The target is a dioxygenase from Bacillota.

Target sequence: MDHGTWTVLVHMCPKADIPVVQLSVNRRLTEEEGYNLGKELAPLREKGYLIFASGNVVHNLRAVEFDNPIGTPAADAFDEFIKEAVLARNDEAVIHYDTHKDADYAVPTKDHFRPLLYALGASEGETPMVYNNIRNLGSMSMTGYIFGMDE

Starting minibinder sequence: RQLVFFFPLDPRDDDDDEYEVRLRFPNSELTIIYRRKGGGQVLLIKLPNPPPGTDVRVISYSFLR

Predicted complex (target, then binder):
């Protein structure tokens, strides 16, 4: 389906051409395989590559509460569980996210969750800065992570 | 070494929504504008003459629609 096509525009001032390679998130890879692939990408960081993953830790469109500006208890609990694991570099807990009681609610399909595993692998144990730390629409996490800002 | 990001997507918008991330470098500014359809993605962005990732600042993150 052509709707899976990604468009990326990158602009730098002063002006420079910037090569971008998009990786398809393979639907058949396990969470552990995605994490390990992320680790294989990490050396590119020494060669000047930014690694930019996008997704949502909690993404349940069927459970959306359209006028709810915060999270449901299940969304909050799962997003907090992942955040605590990421901050502690407990990568195993994130790989095995599906042992959490709210995992089926939070991650009904894996396509928004898996990019986090690539990021964790590529970050090689760095502790991230947490960005946004917010749930919206009841069942959506807007929490992000930035690795490599600490010395 | 350069930064690794995991940034959220806004589910309220349809698949054609565009996102802007602006990063400040010591002598430059990088703007990433991306649109996606379907699930999340991973991008590798090769910077010319890259500064250390610790010198990078996130200026803004916004939806363009």
């Amino acid at each position: 389906m052509d709707h899976g096509t990604w468009t990326v525009l990158v602009h730098m001032c002063p002006k420079a051409d910037i090569p971008v390679v998009q990786l398809s998130v393979n639907r058949r890879l396990t969470e552990e395989e995605g994490y390990n692939l992320g680790k294989e990408l990490a050396p590119l960081r020494e060669k000047g590559y930014l690694i930019f993953a996008s997704g949502n830790v909690v993404h349940n469109l069927r459970a959306v509460e359209f006028d709810n500006p915060i999270g449901t208890p299940a969304a909050d609990a799962f997003d907090e569980f992942i955040k605590e694991a990421v901050l502690a570099r407990n990568d195993e807990a994130v790989i095995h996210y599906d042992t959490h009681k709210d995992a089926d609610y939070a991650v009904p399909t894996k396509d928004h969750f898996r990019p986090l595993l690539y990021a964790l692998g590529a970050s090689e144990g760095e502790t991230p800065m947490v960005y946004n730390n917010i749930r919206n629409l009841g069942s959506m996490s807007m929490t992000g992570y930035i690795f490599g800002m600490d010395e | 070494r350069q930064l690794v990001f995991f940034f959220p997507l806004d589910p309220r918008d349809d698949d054609d929504d565009e996102y802007e991330v602006r990063l400040r470098f010591p002598n430059s500014e990088l703007t990433i504008i991306y649109r996606r359809k379907g699930g999340g993605q991973v991008l590798l962005i090769k910077l010319p003459n890259p500064p250390p990732g610790t010198d990078v600042r996130v200026i803004s993150y916004s939806f363009l629609r």

All structures and binding outcomes described here are computed predictions, not measurements.

## Mutant 1: Y34F

Y34, in the binder's third strand, rests against target F52, and Y34F removes its hydroxyl. Predicted binding moves neither clearly up nor down, so the starting design is kept. The new ring still meets F52 and also touches target V8, which suggests that the hydroxyl contributes little.

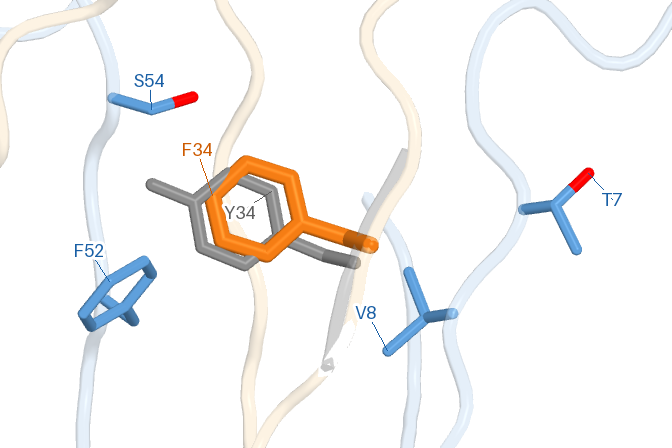
Y34F, with the old side chain in gray, the new one in orange, and target T7, V8, F52 and S54 in blue. Each close-up shows one of several predicted models, with close polar atoms joined by dashes; the description keeps to bonds found in a majority of the models.

## Mutant 2: I45Q

I45, in the binder's fourth strand, touches target V20 and shares a backbone hydrogen bond with target L50. The computed change for I45Q is a decrease in binding, and the swap is discarded. Glutamine keeps both contacts and reaches target I18, but its polar amide probably suits these hydrocarbon neighbors poorly.

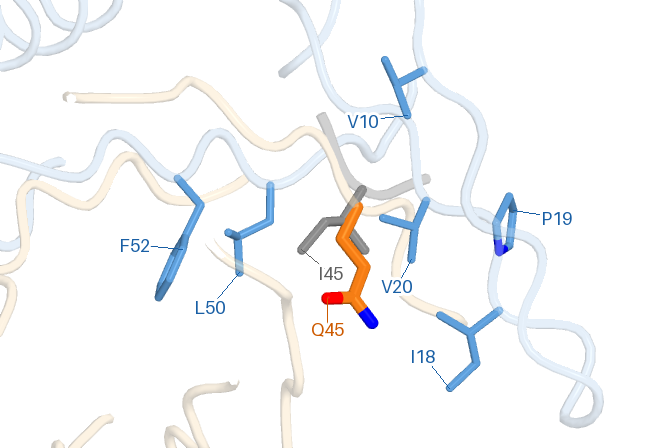
I45Q among target V10, I18, V20 and L50.

## Mutant 3: L23A

Binder L23, in the second strand, only grazes target L50. Given L23A, modelled binding drops, so leucine stays. Alanine makes no lasting target contact, and a backbone hydrogen bond between binder E29 and target C13 disappears. Leucine may serve mainly to support the binder's own fold.

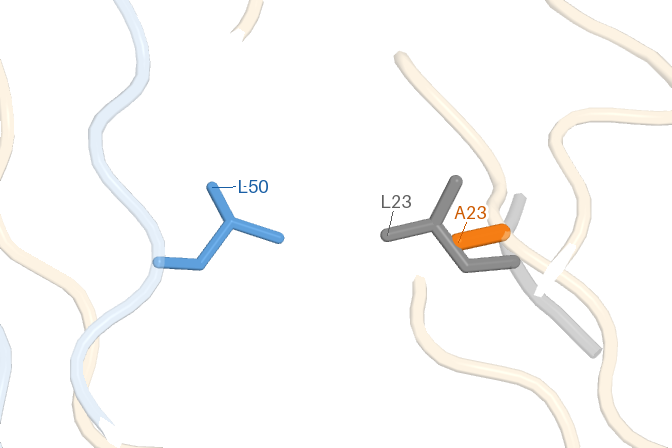
L23A beside target L50.

## Mutant 4: I45K

I45K puts a positive charge where the binder's isoleucine meets target V20. The predicted effect on binding is unfavorable, and the swap is set aside. Lysine lies against target I18, V20 and L50, while binder F7 loses touch with target F52 and I146. The cost of placing a charge in a nonpolar patch likely outweighs the added contacts.

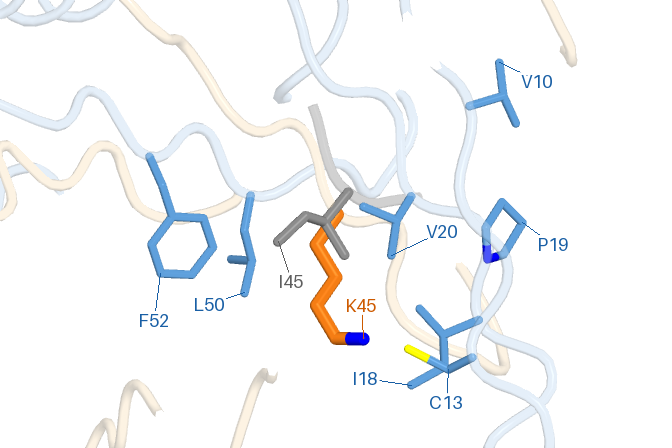
I45K among target I18, V20, L50 and F52.

## Mutant 5: I45T

I45T keeps a branched binder side chain beside target V20 but makes it smaller and more polar. As a binder, this mutant is predicted to be inferior to the best design so far, which stands. Threonine touches target V20 and L50 and hydrogen-bonds to the backbone of target P19. That bond apparently cannot repay the lost hydrophobic character, a shortcoming shared with glutamine and lysine.

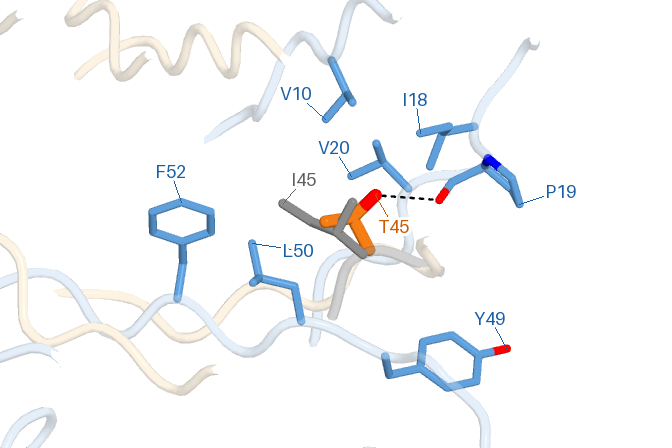
I45T near target P19, V20 and L50.

## Mutant 6: L30E

L30, in the binder's third strand, leans on target V10 and M12. After L30E, predicted affinity roughly holds, and the swap is not adopted. Glutamate gives up both contacts and merely brushes target I18. This hydrophobic contact therefore seems more dispensable than the one at binder position 45.

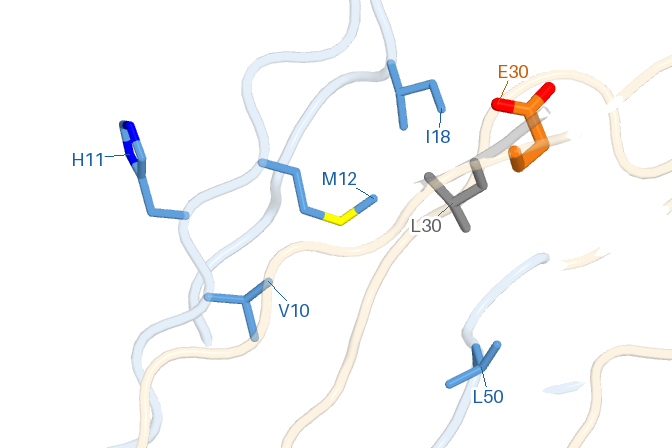
L30E near target V10, M12 and I18.

## Mutant 7: V42D

V42, in the binder's fourth strand, nestles among target L23, A53, P115 and Y118 and pairs with the backbone of that leucine. Modelled binding moves downward after V42D, so valine remains. Aspartate keeps the backbone bond but packs only against Y118, and binder G40 loses its bond to target D111. A carboxylate is probably costly to strip of water in this largely nonpolar pocket.

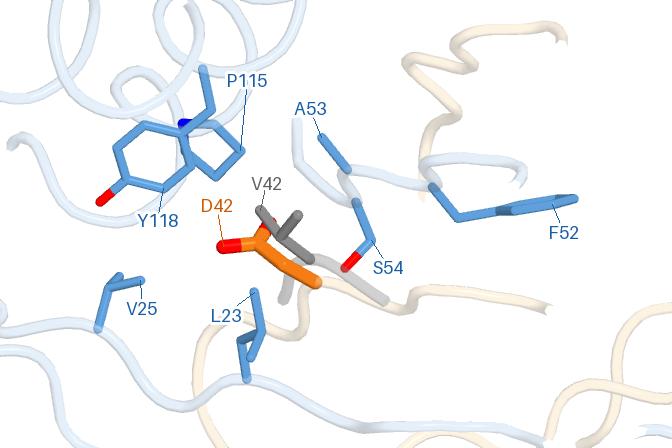
V42D among target L23, A53, P115 and Y118.

## Mutant 8: L3N

Binder L3, in the loop before the first strand, touches target G148 and M149 and shares a backbone hydrogen bond with target I51. The computed change for L3N is an increase in binding, making this the best design so far. Asparagine keeps the I51 bond and trades the packing for hydrogen bonds to the backbone of target F147 and G148. Its short amide seems better matched to these backbone groups than leucine, whose side chain cannot bond to them.

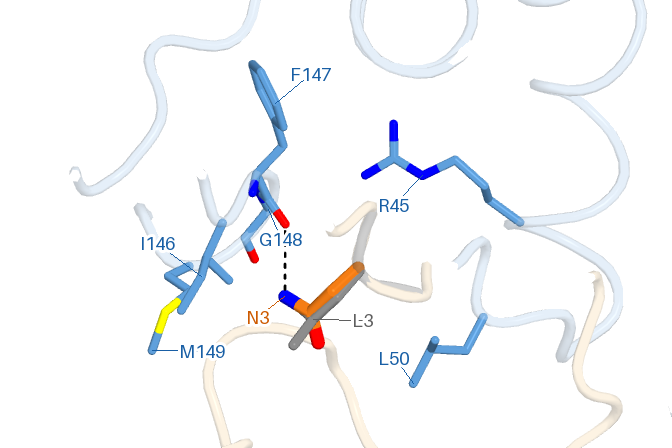
L3N beside target F147, G148 and M149.

## Mutant 9: G40Q

In the design now carrying L3N, binder G40 sits in the loop before the fourth strand, its backbone bonded to that of target D111. Given G40Q, predicted binding drops sharply, and the swap is rejected. Glutamine loses the D111 bond and only skims target L23 and S24, while binder V42 parts from target A53. The loop may depend on glycine's small size or on backbone angles that other residues adopt with difficulty.

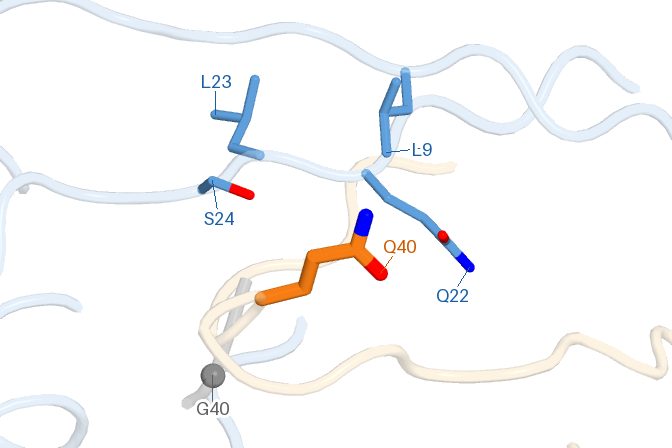
G40Q near target Q22, L23 and S24, with the old binder superimposed on the new pose.

## Mutant 10: L23N

L23N replaces the binder leucine at the edge of target L50 with a polar residue of similar size. The modelled effect on binding is strongly unfavorable, so leucine is retained. Asparagine finds no stable target contact. Binder F7 separates from target Y131 and I146, and binder I32 from target F52. These indirect losses fit the idea that a bulky hydrophobic residue here holds other strands in position.

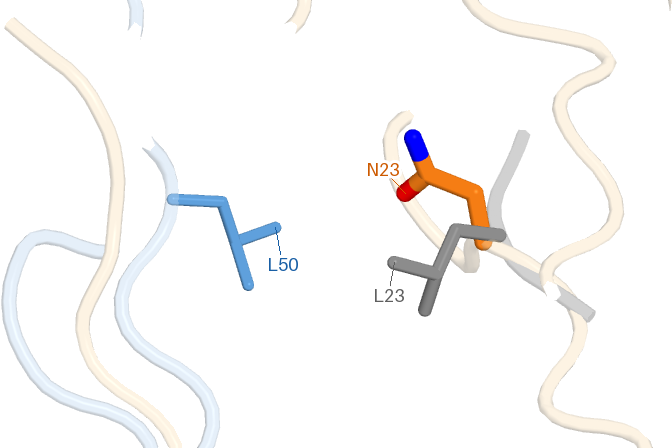
L23N beside target L50.

## Mutant 11: R35K

R35, in the binder's third strand, lies against target T7, and R35K preserves its charge. In predicted binding, the mutant is about on par with the best design so far and does not replace it. K35 meets T7 through a hydrogen bond between backbones, and arginine's particular shape appears to matter little.

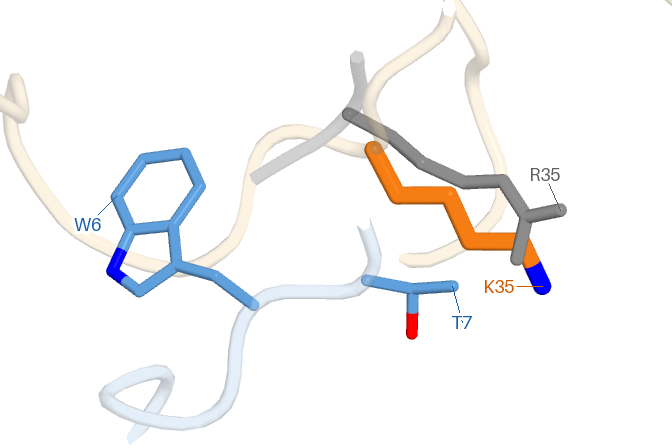
R35K beside target W6 and T7.

## Mutant 12: L23A

L23A again shortens the binder leucine that grazes target L50, this time with L3N present. As a result, computed affinity decreases greatly, and the swap is dropped. Alanine has no persistent target contact, and binder F7 loses target Y131 and I146, as it does with L23N. Being nonpolar is apparently not enough, and the position seems to need bulk too.

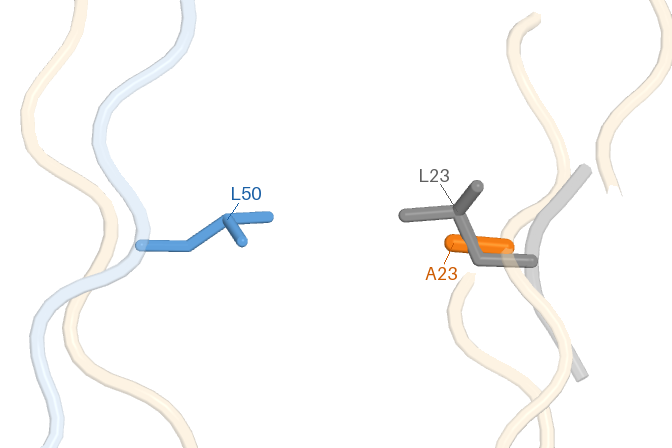
L23A next to target L50.

## Mutant 13: Q2L

Q2, in the binder's opening loop, hydrogen-bonds through its backbone to target R45 and lies against target G48, Y49 and L50. Predicted binding moves upward after Q2L, so Q2L+L3N becomes the best design so far. Leucine keeps the same partners, and binder K46 gains contact with target K47 and G48. The unchanged contacts at position 2 do not explain the result, though a nonpolar side chain may sit more comfortably against Y49 and L50.

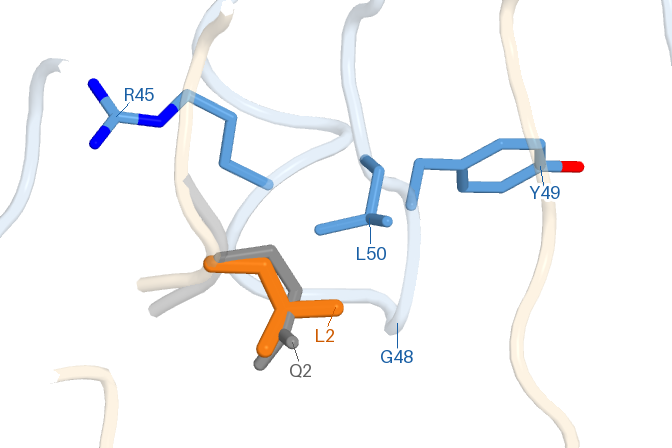
Q2L beside target R45, G48, Y49 and L50.

## Mutant 14: S28R

In the Q2L+L3N design, S28 of the binder's third strand has no regular partner on the target. The computed change for S28R is a large decrease in binding, so serine stays. Arginine reaches target M12, but binder T54 loses hydrogen bonds to target G148 and D150. The long, charged side chain may shift how the binder sits, although its one new contact offers no clear explanation.

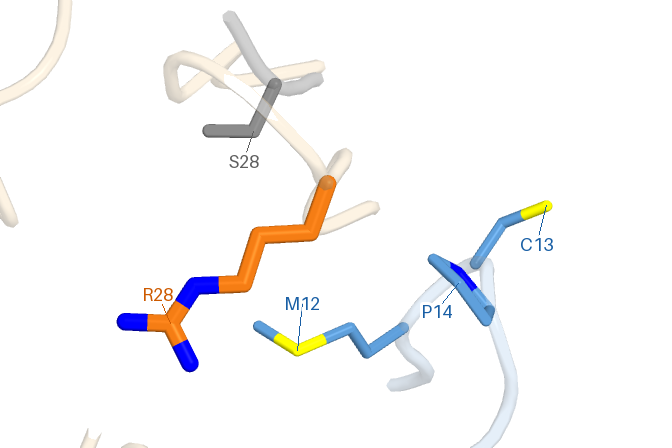
S28R near target M12, C13 and P14.

## Mutant 15: F5L

F5, in the binder's first strand, contacts target L50, F52 and I146 while its backbone pairs with target I51 and A53. Given F5L, modelled binding drops, and the swap is not kept. Leucine preserves the backbone bonds and still meets F52 and I146, but no longer reaches L50. The broader aromatic ring probably covers this surface more fully.

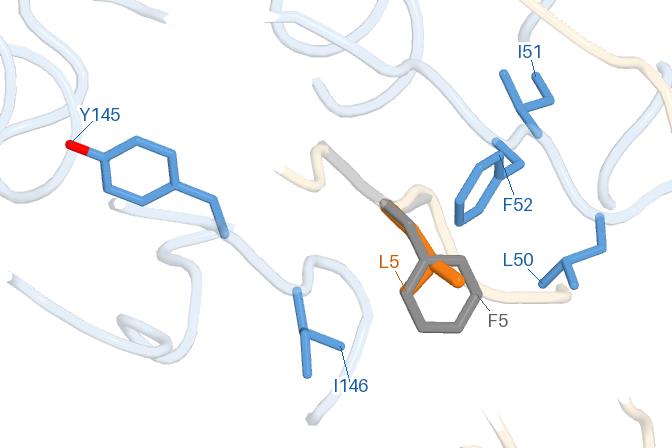
F5L among target L50, F52 and I146.

## Mutant 16: D55K

D55, in a binder loop, hydrogen-bonds through its backbone to target D150, and D55K reverses its charge. The predicted effect on binding is unfavorable, so aspartate remains. Lysine loses the D150 bond, instead touching target G148 and M149 and bonding to the G148 backbone. Binder N3 also loses its backbone bond to target I51. A positive charge might seem suited to D150, but here it appears to rearrange the neighboring contacts without forming a salt bridge.

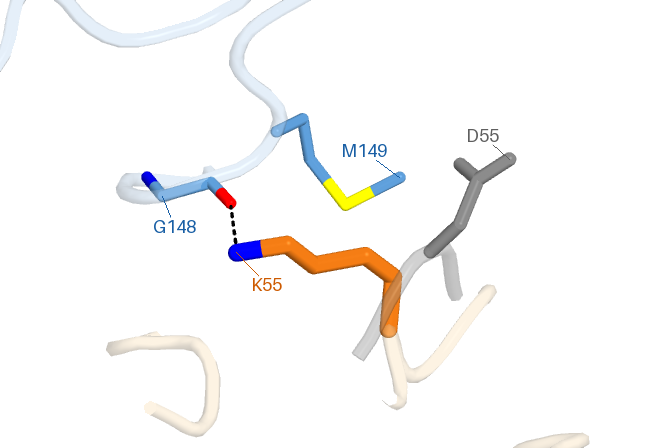
D55K beside target G148 and M149, with the old binder superimposed on the new pose.

## The final design

The best design overall carries Q2L+L3N. It is predicted to bind far better than the starting design, and its interface is modelled with confidence.

Final sequence: RLNVFFFPLDPRDDDDDEYEVRLRFPNSELTIIYRRKGGGQVLLIKLPNPPPGTDVRVISYSFLR

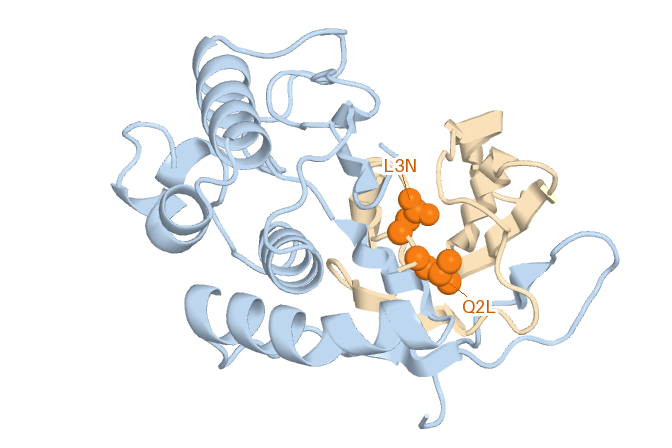
The whole final complex, with the target in pale blue, the binder in pale orange, and the Q2L+L3N side chains as orange spheres.

## What this target wants

The predictions favor a binder whose strands pair with the target's backbone and lay hydrophobic side chains on its nonpolar surfaces. Binder V4 through F7 in the first strand and V42 through I45 in the fourth carry much of the interface, though only positions 5, 42 and 45 among these are probed by swaps. Position 5 favors an aromatic ring over leucine, while 42 and 45 favor branched hydrocarbons over the polar or charged residues tried.

In the binder's opening loop, the predictions favor leucine at 2, beside target Y49 and L50, and asparagine at 3, where an amide can bond to the backbone of target F147. Binder positions 30, 34 and 35 tolerate the swaps tried.

The changes to avoid in the binder, by these predictions, are a large side chain in place of G40, a small or polar residue at 23, arginine at 28 and lysine at 55. New contacts alone are a poor guide, and a residue that scarcely meets the target may still support those that do.